Side-chain changes in a nanobody designed against a viral tail protein

An exposed, acidic protein surface poses a problem of exchange: its carboxylates and backbone groups are well solvated, and a binder must compensate for the water it displaces. The site studied here, on a tail protein from a viral metagenome, mixed such groups with aromatic side chains across strands and loops. The binder was a 121-residue nanobody, numbered sequentially along its chain. All structures and binding outcomes below were computed, and none was measured.

Target sequence: MANYDVTKGAGAIAELDFNRMFCARIPIVVADIIASDATLTAAGKIAASDVIRLWDVPAMTVLYPCFAFLKIVTAGTAGGTVNVGIAGSTEMFSGVSIATANVIHSVEDSATWGTDNYGGYEFESTDTIDITFVADETVGSFILFIPGCTSD

Starting nanobody: QVQLQESGGGLVQAGGSLRLSCAASRSIARVRSRNWYRQPPGMQRELVATIDRYDDTDYADSVKGRFTISRDRARNTVYLQMNSLKPEDTGVYYCNANGYDYKYKGYKDYWGQGTQVTVSS

The predicted pose of the binder on its target:
Amino acid sequence: MANYDVTKGAGAIAELDFNRMFCARIPIVVADIIASDATLTAAGKIAASDVIRLWDVPAMTVLYPCFAFLKIVTAGTAGGTVNVGIAGSTEMFSGVSIATANVIHSVEDSATWGTDNYGGYEFESTDTIDITFVADETVGSFILFIPGCTSD
Amino acid sequence: QVQLQESGGGLVQAGGSLRLSCAASRSIARVRSRNWYRQPPGMQRELVATIDRYDDTDYADSVKGRFTISRDRARNTVYLQMNSLKPEDTGVYYCNANGYDYKYKGYKDYWGQGTQVTVSS
Repeated sequence: MANYDVTKGAGAIAELDFNRMFCARIPIVVADIIASDATLTAAGKIAASDVIRLWDVPAMTVLYPCFAFLKIVTAGTAGGTVNVGIAGSTEMFSGVSIATANVIHSVEDSATWGTDNYGGYEFESTDTIDITFVADETVGSFILFIPGCTSD
Repeated sequence: QVQLQESGGGLVQAGGSLRLSCAASRSIARVRSRNWYRQPPGMQRELVATIDRYDDTDYADSVKGRFTISRDRARNTVYLQMNSLKPEDTGVYYCNANGYDYKYKGYKDYWGQGTQVTVSS
């Protein structure tokens, strides 16, 4: 068995494109969301099962939901939980607590981790990353981080 | 969970045109292909057109030059433009997508319900 070395440009050079990789940083401030929509403002809350569309992901984007994390900056309601996923689903988090400040959740903290293996997710078409509030919420602030890259 | 919905079928005279649409309810992961099939009366379903993840297309010999498959990634919709229609093109047209399903843990075909195309002589 022989090894051939083309690392020095003789016929092939790997191109590094550091601008393709990213980590989306998505702040989620409950009070600001309530203030941003007339219906939520009138209700004074995000109601249980309300879905908040956070980000329109462009087509031909690859996300790595398996490496997402959710930082709880200020606590939501005691016992409050959220789901986070694509188009209102739970690919990143299912039933993850928002009740304790200064906690960082990795996807391993999700109730569905280990049964669904959410490796790289390439978006054929634009779609949304959503957060679903399981209970009524009036308070709390969080930051969602999702690594990804462009695949075109 | 992924749902495909066809529209745009109907009755048309020979030589006419129709445009079929296939809307997906959400972006499908790791799509290998989006496809149109048709089932003529009393016959088996046959592949008509395919478009891969890089927009490269292929067609059945019977429709080459008359049919065009295309995709609108912003609307999550695939189209089949059918020109110079013949009575032989009559059948139920199904859209199909082949993509990765994380719950199934493998590649899976997703199918629409079908739309009737009838070409009168």

In the starting model, the binder's CDR1 lay along target residues G120 to D127. Binder R34 and R71 formed salt bridges with target E124, binder R53 with target E122, and binder R26 with target E91. Each mutant was made from, and compared with, the best design so far.

1. The first mutant carried S27G in CDR1. Binder S27 had packed against target S125 and D127, hydrogen-bonding to the backbone of E124 and S125 and, through its own backbone, to Y121 and D127. Binding dropped sharply, per the model, and the change was discarded. No reliable pose emerged. Glycine removes the hydroxyl and loosens the backbone, either of which could have undone this polar network.

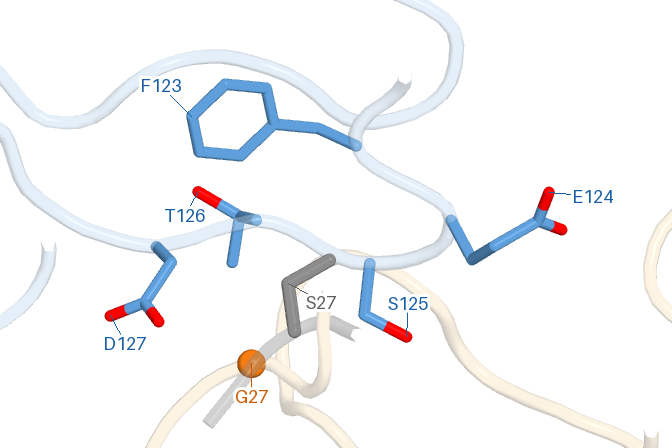
S27G beside target F123, E124, S125, T126 and D127, with the old side chain gray, the new one orange and target residues blue. Each close-up shows one of several predicted models, with close polar atoms joined by dashes; the description keeps to bonds found in a majority of the models.

2. S27T altered the same serine, with its contacts to target Y121, E124, S125 and D127. Owing to this change, the predicted complex strengthened, and the mutant became the best design so far. T27 kept the serine's bonds, added one to S125 and packed against Y121 and F123. Binder R26 gained a hydrogen bond to the target I86 backbone, while binder R73 lost one to S125. Threonine probably helped by retaining the hydroxyl while offering a methyl group to the aromatic rings.

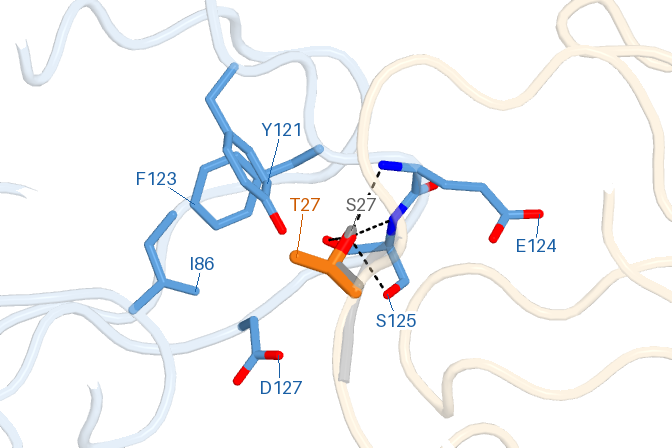
S27T with target I86, Y121, F123, E124, S125 and D127.

3. R26D in CDR1 was combined with Y102R in CDR3. Binder R26 had formed a salt bridge with target E91 and touched I86 and Y121; binder Y102 had rested on target Y118 and Y121 and bonded to the G120 backbone. The computed verdict was a large loss in affinity, and neither change was kept. The binder could not be placed with confidence. Aspartate may have repelled E91, but its effect was inseparable from the loss of the tyrosine.

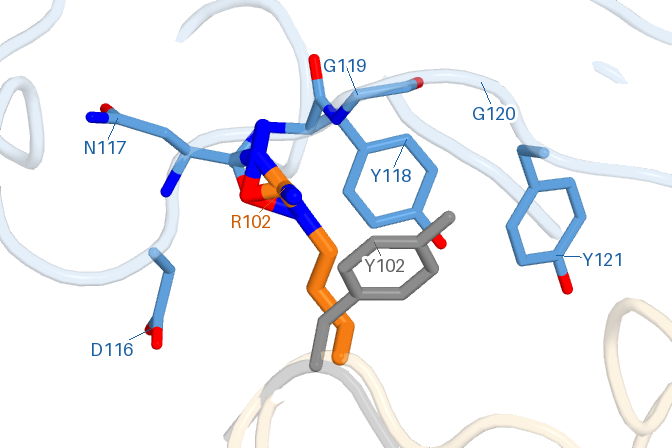
Y102R beside target residues D116 through Y121.

4. R26I was paired with R34Y, both in CDR1. Binder R26 had contacted target I86, E91 and Y121, and binder R34 had lain against target E124 in a salt bridge. Modelled binding fell steeply, and the pair was rejected. No dependable complex was obtained. Each change removed a positive partner for a glutamate, so either could have been responsible.

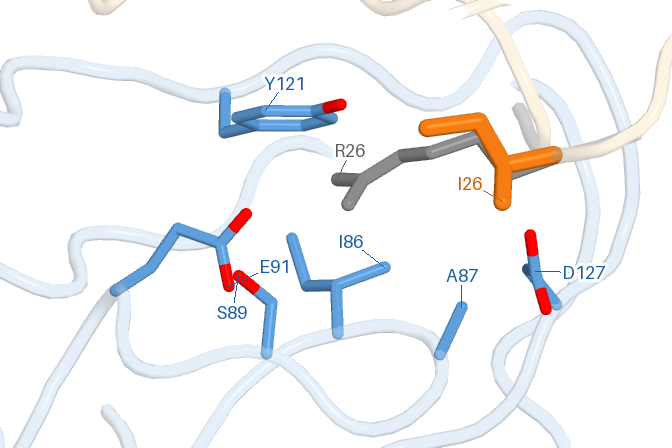
R26I, laid onto the earlier design's pose, near target I86, E91 and Y121.

5. T27I replaced the binder threonine that packed against target Y121, F123, S125 and D127 and bonded to the backbone of E124 and S125. With this change the predicted complex weakened greatly, so T27 stayed. The pose became uncertain. Isoleucine is branched like threonine but larger and without a hydroxyl; taken with the glycine result, this suggested that the position needed a small hydrogen-bonding side chain.

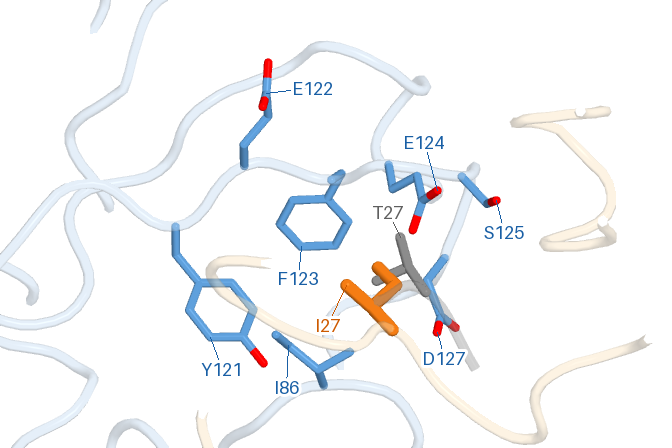
T27I with target I86, Y121, F123, E124, S125 and D127.

6. V31I enlarged a CDR1 valine that packed against target E124. The prediction was a loss in affinity, and valine was retained. I31 still rested on E124, so the contacts did not explain the decline. The extra carbon may have crowded the space around that glutamate.

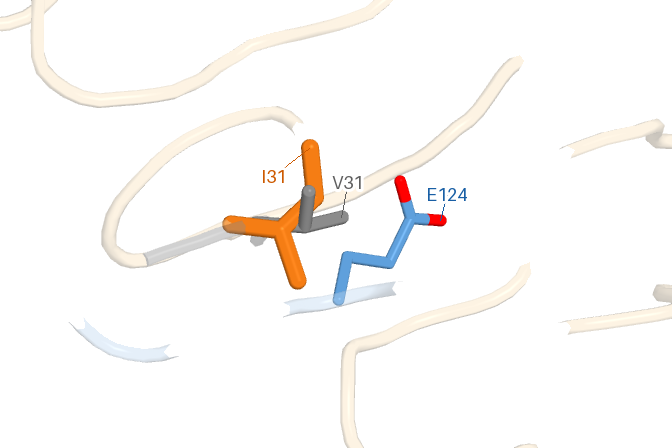
V31I beside target E124.

7. R30S shortened a CDR1 residue whose steady contact was a backbone-to-backbone hydrogen bond with target E122. Binding declined in the model, and the change was not adopted. S30 made the same bond, which left the result without a clear structural explanation.

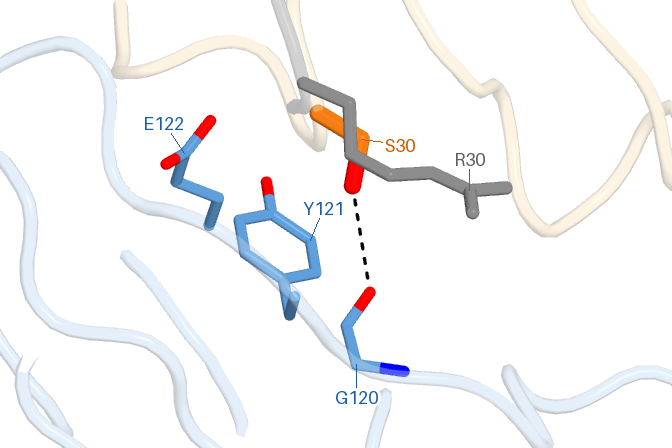
R30S with target G120, Y121 and E122.

8. T27I was combined with Y102R. Binder T27 had sat among target Y121, F123, E124, S125 and D127, and binder Y102 against target Y118, G120 and Y121. The modelled complex became far weaker, and both changes were dropped. It had no trustworthy pose. T27I alone had done as much, so this mutant revealed little about arginine at position 102.

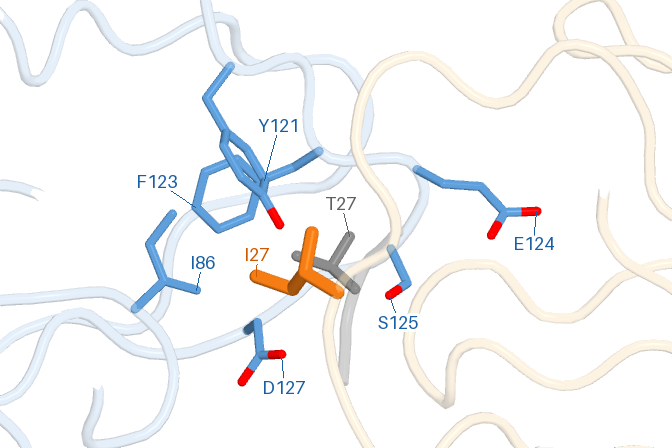
T27I, laid onto the earlier design's pose, among target I86, Y121, F123, E124, S125 and D127.

9. V31L in CDR1 was joined by Y54N in CDR2. Binder V31 had packed against target E124, whereas binder Y54 had no consistent contact with the target. A large loss in affinity was predicted, and the mutant was set aside. No binding mode was well defined. Leucine may have fitted poorly beside E124, in line with the isoleucine result, but an indirect effect of Y54N could not be excluded.

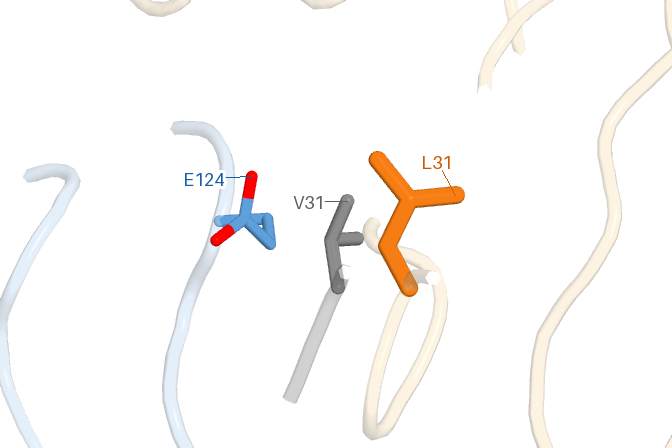
V31L beside target E124.

10. R34H was made together with Y102W. Binder R34 had formed a salt bridge with target E124, and binder Y102 had touched target Y118, G120 and Y121. Computed binding dropped markedly, and neither change went forward. The model found no convincing placement. Histidine is shorter than arginine and mostly uncharged, making it a doubtful partner for E124, although the bulkier tryptophan may also have contributed.

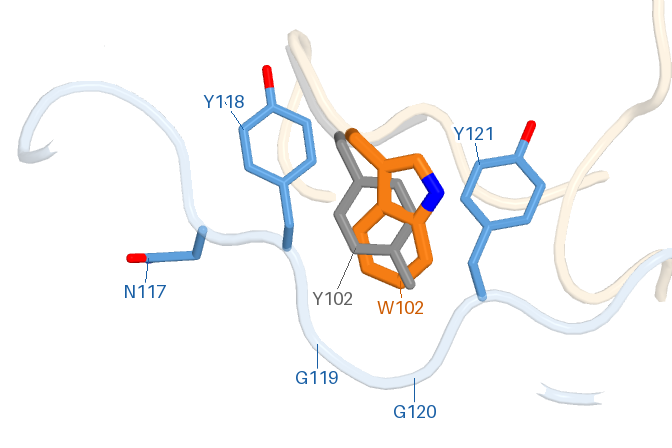
Y102W, laid onto the earlier design's pose, beside target residues N117 through Y121.

11. R34Q was tested alone, replacing the binder arginine that packed and formed a salt bridge with target E124. Owing to this change, the predicted complex weakened severely, and R34 stayed. The pose was unresolved. Glutamine can donate hydrogen bonds but is neutral and shorter, which pointed to a need for arginine's charge or reach.

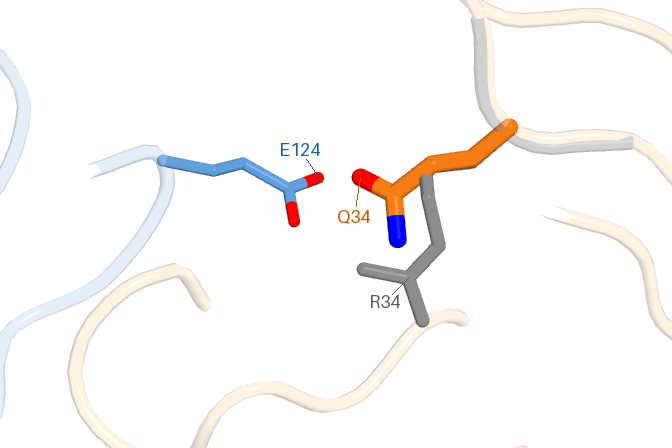
R34Q, laid onto the earlier design's pose, near target E124.

12. R34L put a hydrocarbon side chain in place of the same partner of target E124. The expected result was a large loss in affinity, and the change was rejected. Again no reliable pose appeared. Leucine could offer packing, but presumably nothing to compensate a carboxylate for lost water.

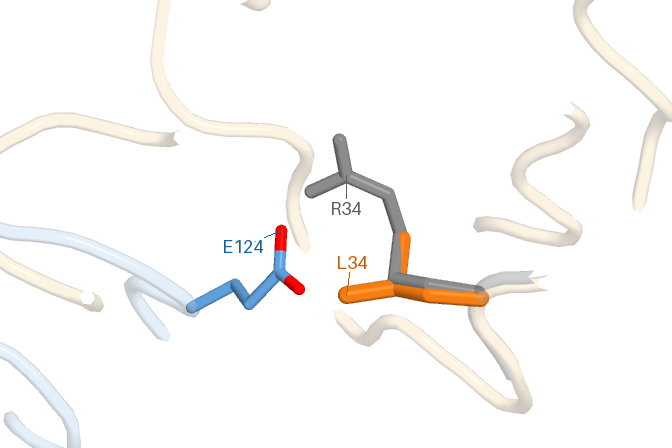
R34L, laid onto the earlier design's pose, near target E124.

13. R26H and V31F introduced two rings into CDR1. Binder R26 had contacted target I86 and Y121 and paired with E91, while binder V31 had packed against target E124. Binding fell heavily, per the model, and the pair was discarded. The binder's position was left uncertain. A lost charge near E91 and excess bulk near E124 were both plausible causes.

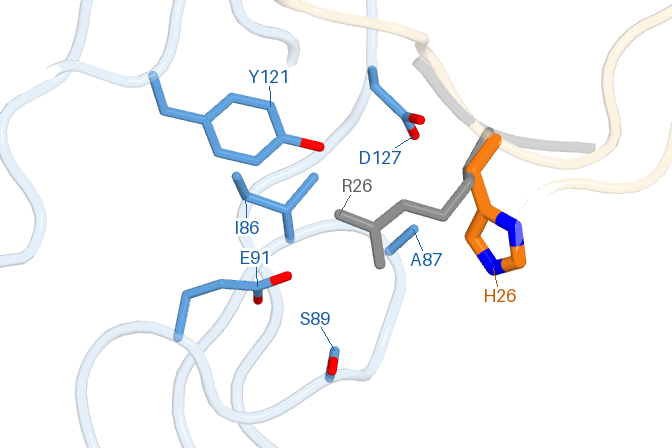
R26H, laid onto the earlier design's pose, near target I86, E91 and Y121.

14. Y102W was combined with K105E, both in CDR3. Binder Y102 had contacted target Y118, G120 and Y121, and binder K105 had only grazed target T115 and N117. The computed complex weakened, and the changes were not kept. W102 packed instead against target E91 and N117 and bonded to N117 through its backbone; binder Y100 also gained a hydrogen bond to N117. E105 lay close to target D116. Repulsion between these acids may have outweighed the new contacts, though the loss of the tyrosine's interactions could also have mattered.

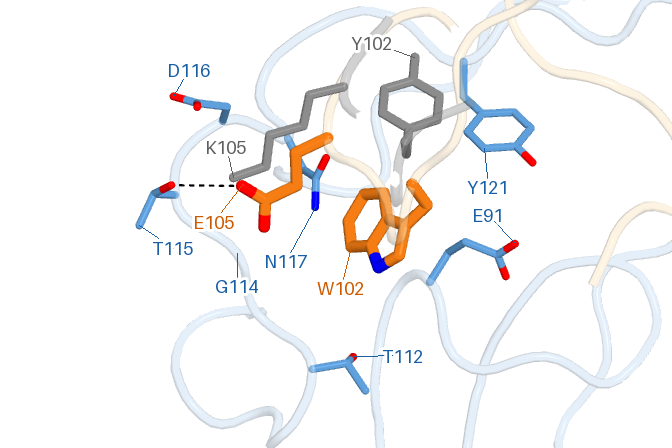
Y102W and K105E with target E91, T115, D116, N117 and Y121.

15. R26K replaced the binder arginine that paired with target E91, packed against I86 and bonded to Y121 and the I86 backbone. The prediction was a gain in affinity, and this mutant became the best design so far. K26 kept the salt bridge, packed against I86 and A87 and bonded to S89, giving up the arginine's hydrogen bonds. Binder Y102 gained contact with target G119, while binder T27 lost its Y121 packing and a bond to S125, and binder R73 lost contact with target M60. Lysine may have carried the charge in a better-fitting shape, but these mixed shifts did not fully explain the gain.

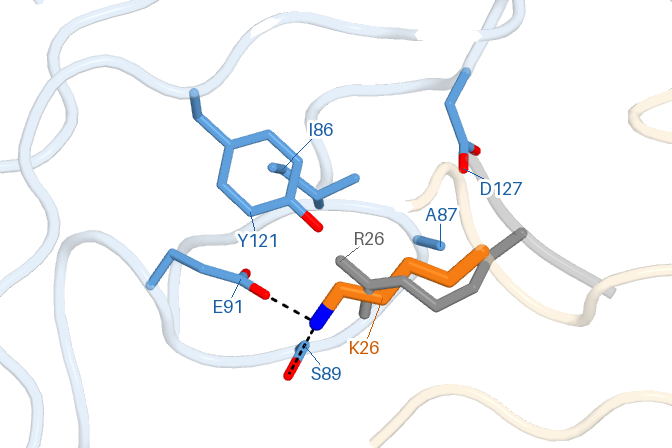
R26K with target I86, A87, S89, E91, Y121 and D127.

16. I28V and A29N changed adjacent CDR1 residues. Binder I28 had made only marginal contact with target Y121, E122 and E124, and binder A29 had packed against Y121. Modelled binding rose, and both changes were carried into the best design so far. V28 formed a backbone-to-backbone hydrogen bond with E124, and N29 bonded to the E122 backbone while still resting on Y121. Binder T27 regained its Y121 packing, binder Y102 shifted from target Y121 to G120, and binder K26 lost its bond to target S89. Closer pairing with the target backbone probably helped, but neither change could be credited separately.

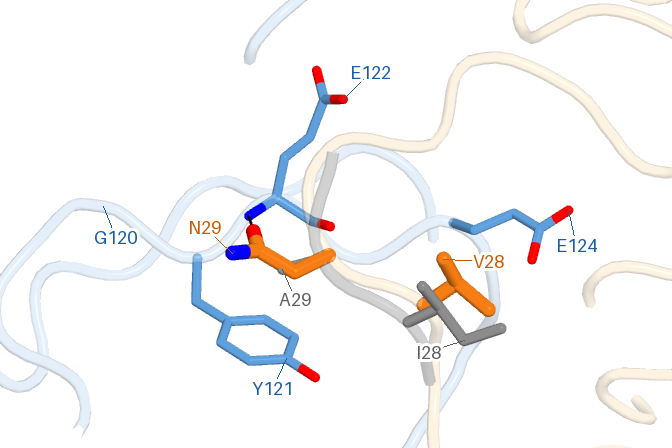
I28V and A29N with target G120, Y121, E122 and E124.

17. R30Q was paired with Y102A. Binder R30 had bonded backbone to backbone with target E122, and binder Y102 had packed against target G119 and G120 and bonded to the G120 backbone. The predicted complex stayed about as strong as before, so the best design so far was unchanged. Q30 kept the backbone bond, while A102 packed against target D116 and Y118 and bonded to Y118 through its backbone. Binder N29 also reached Y118, and binder K26 recovered its bond to target S89. These contacts may have made up for the missing ring.

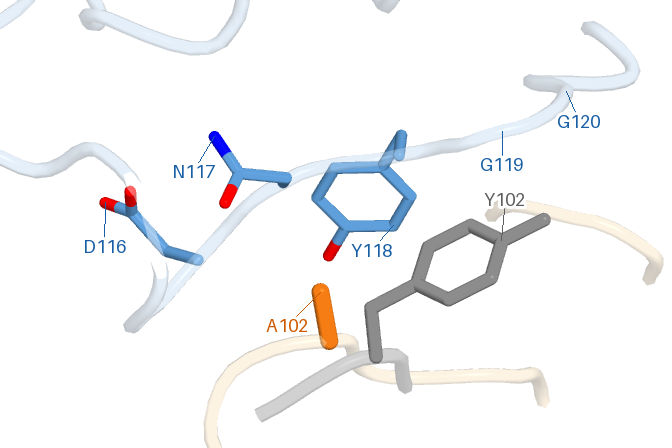
Y102A beside target D116, N117, Y118, G119 and G120.

18. R34M substituted a long, flexible side chain for the binder arginine paired with target E124. The computed verdict was a large loss in affinity, and R34 was retained. No credible pose was found. Methionine preserves much of arginine's length but none of its charge, which strengthened the inference that the salt bridge mattered.

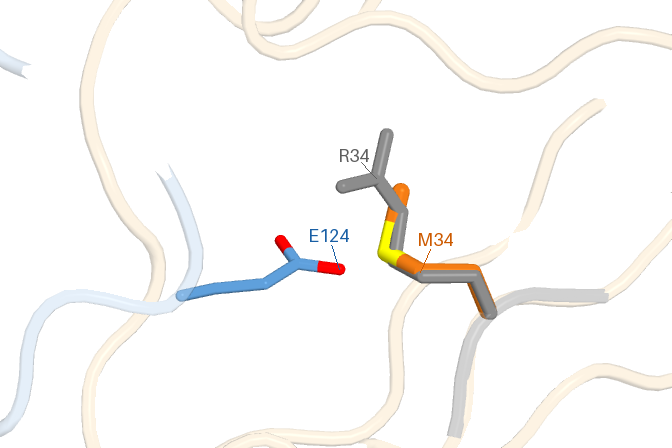
R34M, laid onto the earlier design's pose, near target E124.

The best design overall was mutant 16, carrying R26K, S27T, I28V and A29N. Its predicted binding was far better than that of the starting nanobody, and its interface was modelled with confidence.

Final nanobody: QVQLQESGGGLVQAGGSLRLSCAASKTVNRVRSRNWYRQPPGMQRELVATIDRYDDTDYADSVKGRFTISRDRARNTVYLQMNSLKPEDTGVYYCNANGYDYKYKGYKDYWGQGTQVTVSS

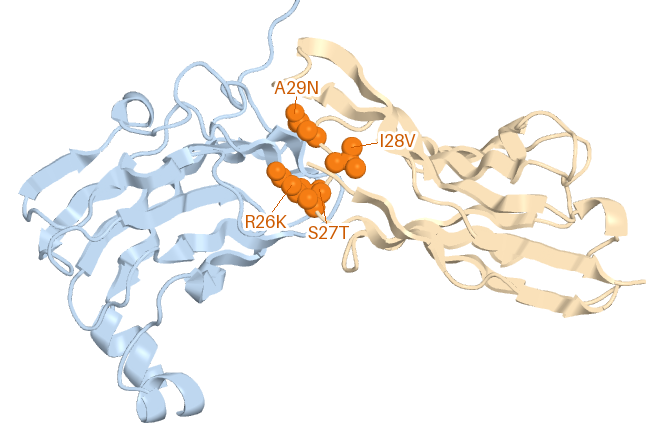
The whole final complex, with the target pale blue, the binder pale orange and the side chains that differ from the start as orange spheres.

For this target, the predictions favored a CDR1 that hydrogen-bonded along target Y121 to D127, flanked by positive charges. Binder position 27 called for a small hydroxyl-bearing side chain, with threonine ahead of serine. Position 34 called for arginine against target E124, as every replacement tried was associated with a large predicted loss. At position 26, lysine was preferred to arginine beside target E91. V28 and N29 were favored as a pair, and valine was the best residue tried at position 31. Binder R53, R71, R73 and N76 also carried the modelled interface, contacting target E122, E124, S125 and T126, but were never varied.

The predictions argued against neutralizing position 34, placing glycine or isoleucine at 27, enlarging 31 or putting serine at 30, although Q30 and A102 were tolerated together. More tentatively, because the evidence came from paired changes, they disfavored removing the positive charge at 26 and placing acidic side chains near target E91 or D116.